Substitutions in a minibinder against a Ferriphaselus amnicola exoribonuclease

The target is a 3'-5' exoribonuclease from Ferriphaselus amnicola.

Target sequence: MTVQRIYFDTEFTQFESPRLISIALVAEGSDREFYAEPNDTYQPSDCSDFVLDVVLPRLTRLPEHTMSEAHLSFRLAEWIEGFSGQVELISDAPAWDWPFIAQLFQENGYGWPRNLIRQCGKPRETHGKYGRRMAEYWVTHYAMMHNALTDARSLKYAEQKANRP

Starting binder sequence: MEKEVELNIKVAIQYVKKFAISEWETMKKGGSNDLKKFFRDVLEVAKNVLEVILEFAEKKEKEEKQ

Every structure and effect described here is predicted, and none rests on a binding measurement.

1. N8->L + T26->E is predicted to be advantageous, and this mutant becomes the parent, the design on which further substitutions are made. Both sites lie in the binder's first helix. N8 grazes target V139 and Y142, while L8 also brushes W138, a nonpolar patch that plausibly suits leucine. E26 settles against target P94, which T26 scarcely reaches, and binder F19 leaves target H127. Neither substitution can be credited alone.

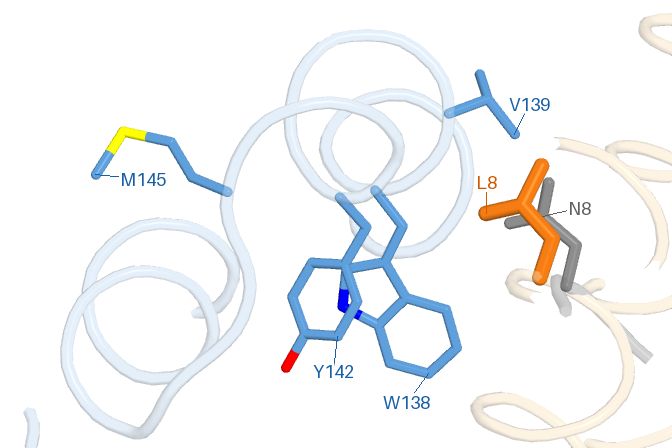
N8->L beside target W138, V139, Y142 and M145, with the old side chain gray, the new one orange and target residues blue. In every panel, a dashed line is a polar contact in that particular model; the description keeps to bonds found in a majority of the models.

2. With E4->R + I21->D, the modelled interaction gets weaker. R4 rests on target Y142, where E4 has no stable contact, and binder E26 gains a salt bridge to target K122. D21 still meets target W96, but placing a negative charge against that ring may outweigh these gains.

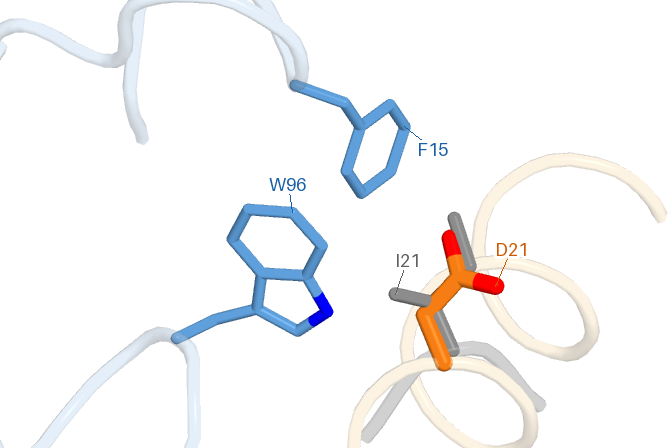
I21->D with target F15 and W96.

3. K10->R + Q14->Y is predicted to be neutral, and the parent stays. K10 only skims target F50, whereas R10 forms a salt bridge with target D53. Y14 adds target H146 to the glutamine's contacts with target F15 and F50. Binder K18, however, loses its hydrogen bond to the target T10 backbone.

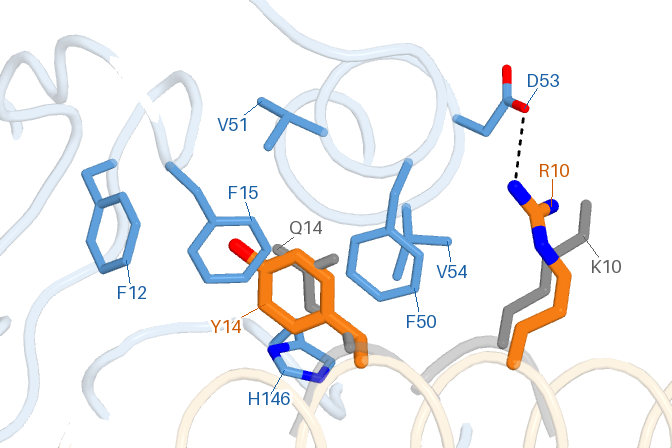
Q14->Y and K10->R near target F15, F50, D53 and H146.

4. Y15->V is computed to be strongly unfavorable. In the parent, Y15 hydrogen-bonds to target D92 and lies against target M134 and W138. The mutant cannot be placed reliably on the target. Valine has neither the reach nor the hydroxyl of tyrosine, so the result suggests that Y15 is an anchor.

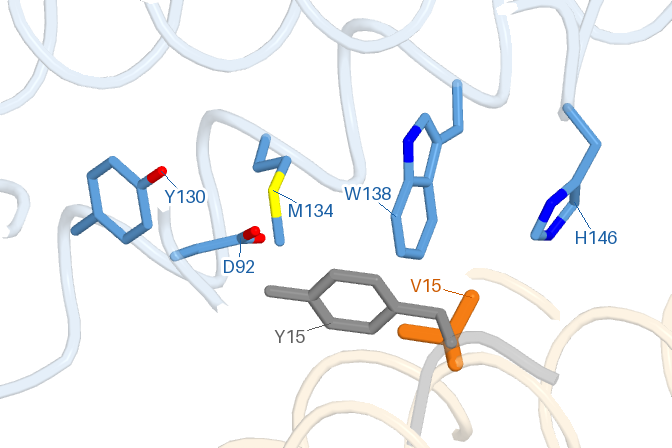
Y15->V with target D92, M134 and W138.

5. I21->F + S22->D is disfavored by the calculation. F21 extends from target W96 to target F15. D22 keeps the serine's contacts with target A93 and the A95 backbone and adds a salt bridge to target K122. Yet binder Y15 loses its hydrogen bond to target D92, and binder K18 loses those to target T10 and W96. The larger side chains may unsettle these central residues.

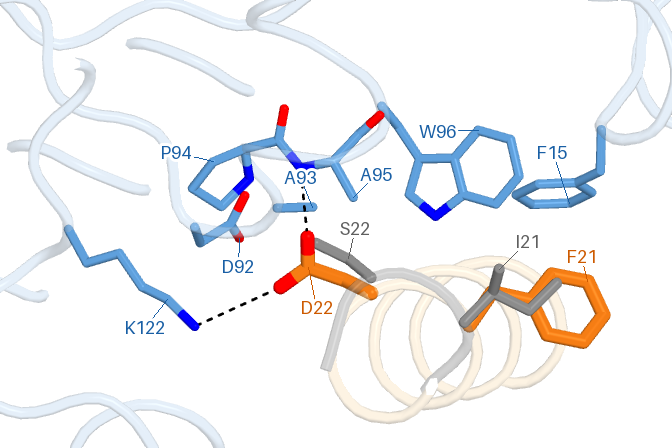
S22->D and I21->F near target F15, A93, A95, W96 and K122.

6. E4->K + K18->R + D41->N is predicted to be tolerated, without displacing the parent. R18 preserves the lysine's salt bridges to target D9 and D97 and its aromatic neighbors, though not the bond to target T10. This acidic pocket apparently accepts either positive side chain. K4 reaches target Y142, while N41 and E44, on the binder's second helix, lose touch with target H127.

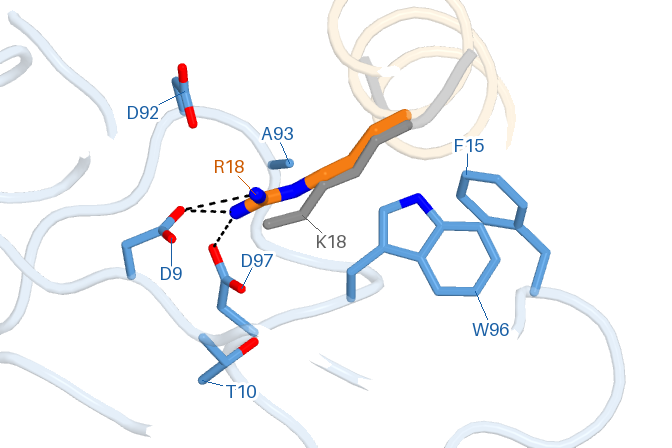
K18->R with target D9, T10, W96 and D97.

7. K10->W + V11->Y + V49->T is predicted to be damaging. W10 lies more fully against target F50. Y11 goes beyond the valine's contact with target W138, hydrogen-bonding to it and to D151 and touching M145 and H146. T49 adds target G131, while binder Q14 loses target F15. These mostly richer contacts do not explain the decline.

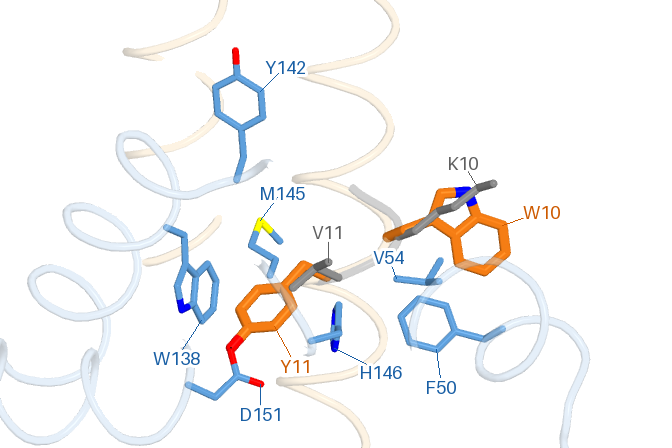
V11->Y and K10->W near target F50, W138, H146 and D151.

8. For S22->T + N48->G + F56->W, the modelled interaction gets much weaker, and no reliable bound arrangement emerges. In the parent, S22 and N48 hydrogen-bond to the target backbone at A95 and G128, respectively, and F56 touches target V139. Threonine adds a branch, glycine removes a bonding side chain and can destabilize a helix, and tryptophan adds bulk. Any of these could be responsible.

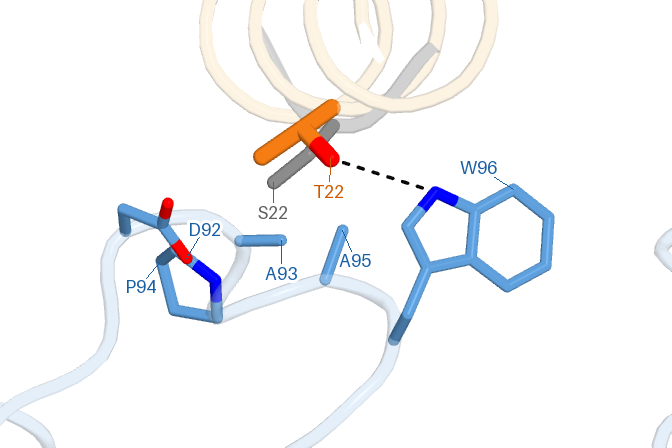
S22->T with target A93, P94 and A95.

9. Q14->H is predicted to be neutral and is not carried forward. Histidine sits against target F15 and F50 just as glutamine does, suggesting a permissive site. As in mutant 3, binder K18 loses its bond to target T10 at no evident cost.

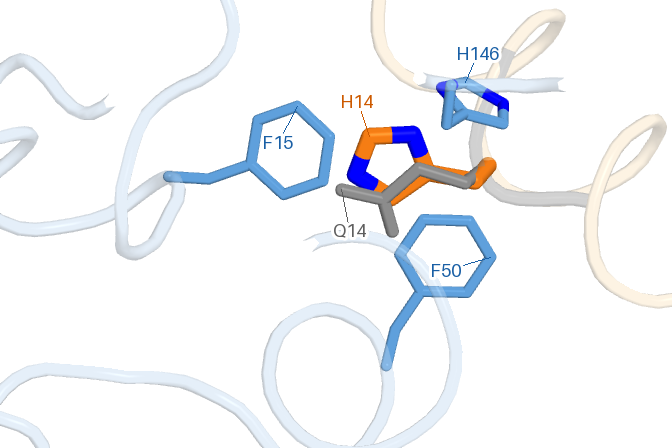
Q14->H with target F15, F50 and H146.

10. I21->T is computed to be favorable and gives the new parent. Threonine retains the isoleucine's contact with target W96 and adds a hydrogen bond to it, while binder L8 settles against target Y142. Given mutants 2 and 5, this site seems to suit a small, uncharged polar group better than a charge or a large ring.

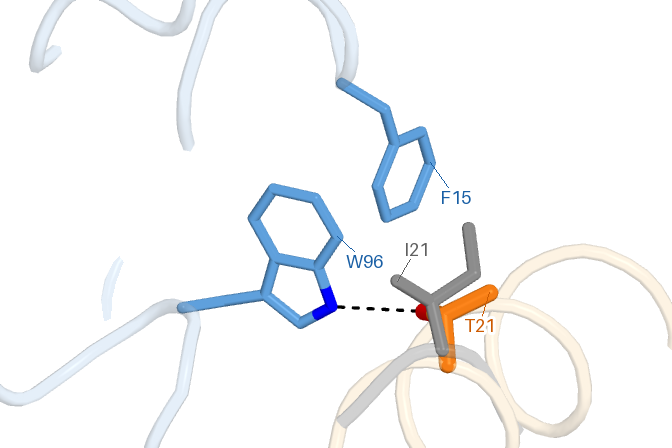
I21->T with target F15 and W96.

11. V11->Y + S22->N is predicted to be deleterious. Y11 keeps target W138, M145 and H146 as neighbors but drops the backbone hydrogen bond that V11 makes to H146 in this parent. N22 still bonds to the target A95 backbone. However, binder Y15 and K18 lose the same hydrogen bonds as in mutant 5, hinting that enlarging position 22 disturbs them.

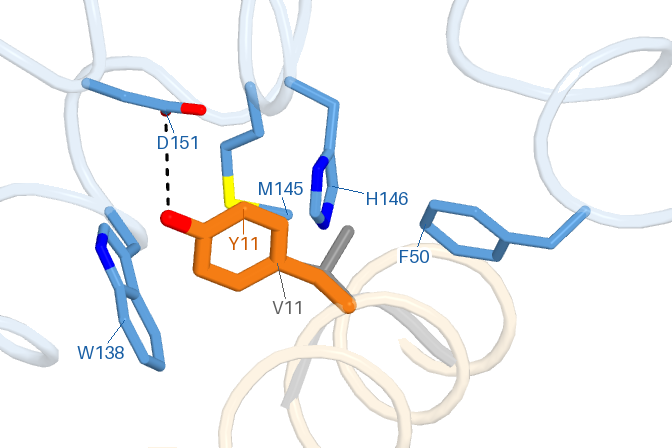
V11->Y with target W138, M145 and H146.

12. L8->M + S22->Q is strongly disfavored by the calculation. M8 touches target V139 and Y142 as leucine does. Q22 retains the serine's contacts and extends to target P94, which binder E26 vacates, and binder K18 loses its bond to target T10. Crowding at position 22 is plausible, but these modest shifts do not account for so large a drop.

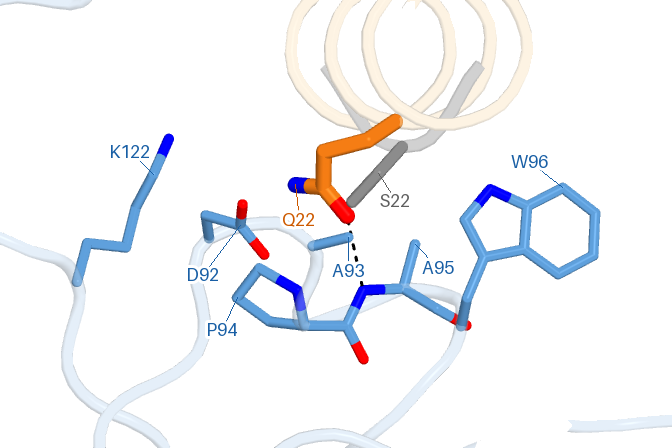
S22->Q with target A93, P94 and A95.

13. K17->Q + T21->I is computed to be unfavorable. Q17 rests on target F15 as the lysine does, while I21 touches target W96 but gives up the threonine's hydrogen bond. Since this reverses the gain of mutant 10, position 21 is the likelier cause.

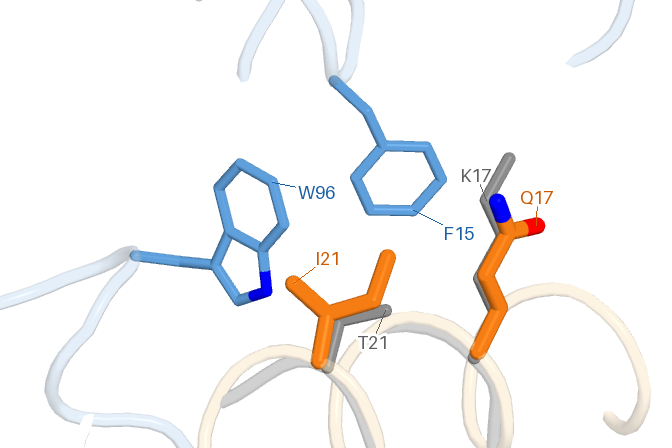
T21->I and K17->Q with target F15 and W96.

14. V11->G + V49->I + V52->R is predicted to be beneficial, and all three pass into the new parent. G11 sheds the valine's contacts with target W138, M145 and H146 but keeps the backbone hydrogen bond to H146. On the second helix, I49 spans target G131 and W138, where V49 meets only W138, and binder E44 gains a bond to the target G128 backbone. R52 keeps the valine's neighbors, target R132, A135 and E136, despite bringing its positive charge close to R132. A snugger fit of the two helices could explain the gain, but no substitution is tested alone.

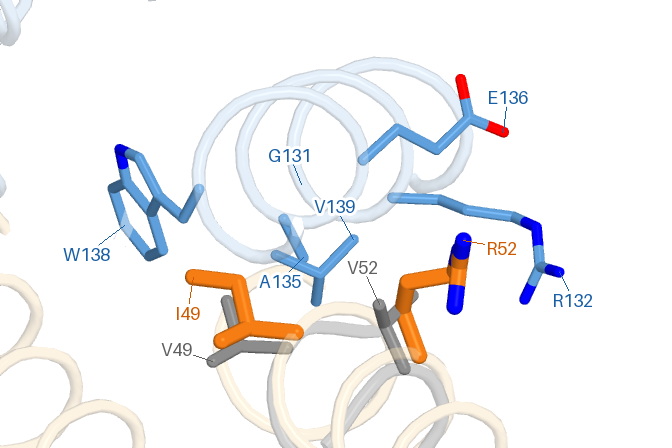
V52->R and V49->I near target G131, R132, A135, E136 and W138.

15. With E4->D + N48->Q, the modelled interaction is essentially unchanged, so the parent is retained. D4 adds a hydrogen bond to the existing contact with target Y142. N48 bonds to the target backbone at G128, and the longer Q48 also bonds at Y130, G131 and R132, while binder E44 loses its bond to G128. Either amide appears to suit this stretch of backbone.

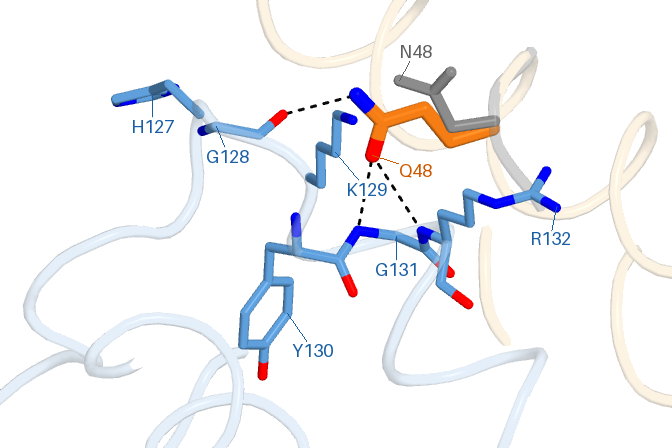
N48->Q along target G128, Y130, G131 and R132.

16. Q14->H + E23->R is predicted to be tolerated, but brings no gain and is not kept. H14 adds target F15 to the glutamine's contacts with target F50 and H146. R23 trades the glutamate's salt bridge with target K122 for a hydrogen bond to target T126. Binder E26 takes over the pairing with K122, which may offset the charge reversal.

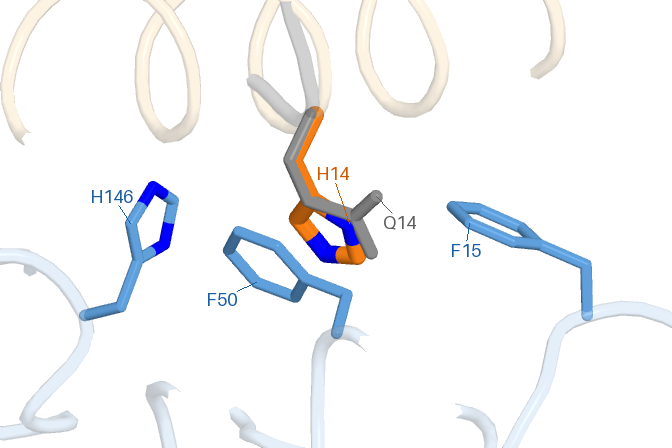
Q14->H with target F15, F50 and H146.

17. L8->Y is predicted to be severely damaging. Tyrosine meets the same target residues as leucine, W138, V139 and Y142, but binder Y15 no longer lies closely against target D92, and binder I49 loses target G131. The larger ring may wedge the binder away from these sites.

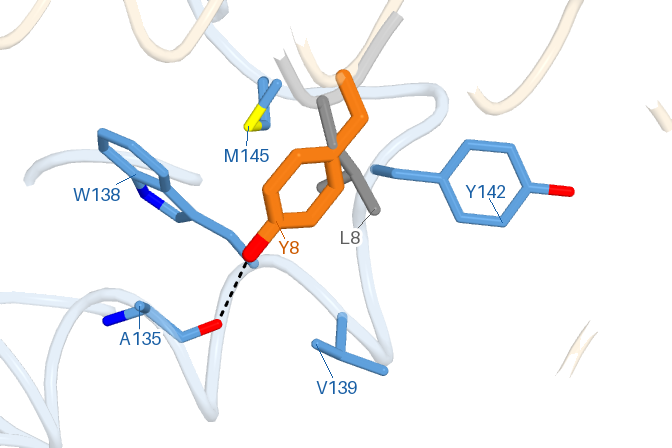
L8->Y with target W138, V139 and Y142.

The best design is mutant 14, which carries N8->L + V11->G + I21->T + T26->E + V49->I + V52->R. It is computed to be far more favorable than the starting binder, and its interface is modelled with confidence.

Final binder sequence: MEKEVELLIKGAIQYVKKFATSEWEEMKKGGSNDLKKFFRDVLEVAKNILERILEFAEKKEKEEKQ

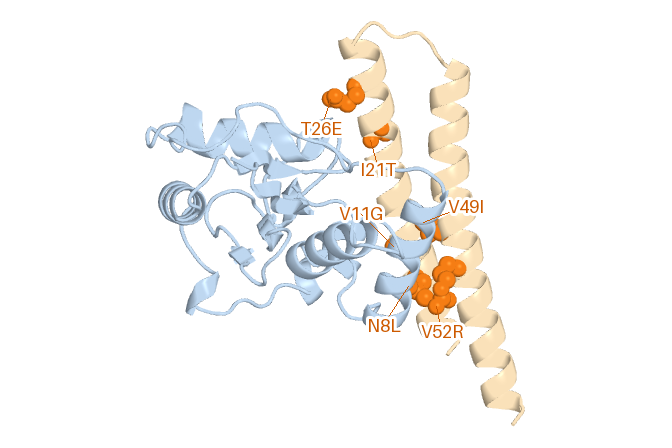
The whole final complex, with the target pale blue, the binder pale orange and side chains that differ from the start as orange spheres.

The predictions favor an interface carried by the binder's first helix. It needs tyrosine at position 15 to reach target D92, M134 and W138, and it retains a positive side chain at 18 between target D9 and D97. Threonine is preferred at 21, against target W96, and leucine at 8, against target W138, V139 and Y142. Small residues appear best at 11 and 22, with glycine bonding to target H146 and serine to the target A95 backbone. On the second helix, the favored combination is an amide at 48 for the target backbone around G128, isoleucine at 49 and arginine at 52. Positions 4, 14 and 23 accept some variation.

The calculations argue against valine at 15 and tyrosine at 8. They also disfavor aspartate or phenylalanine at 21, tyrosine at 11 and every larger residue tried at 22, although these appear only alongside other substitutions. Added contacts often bring no predicted benefit, particularly when the hydrogen bond from binder Y15 to target D92 is lost.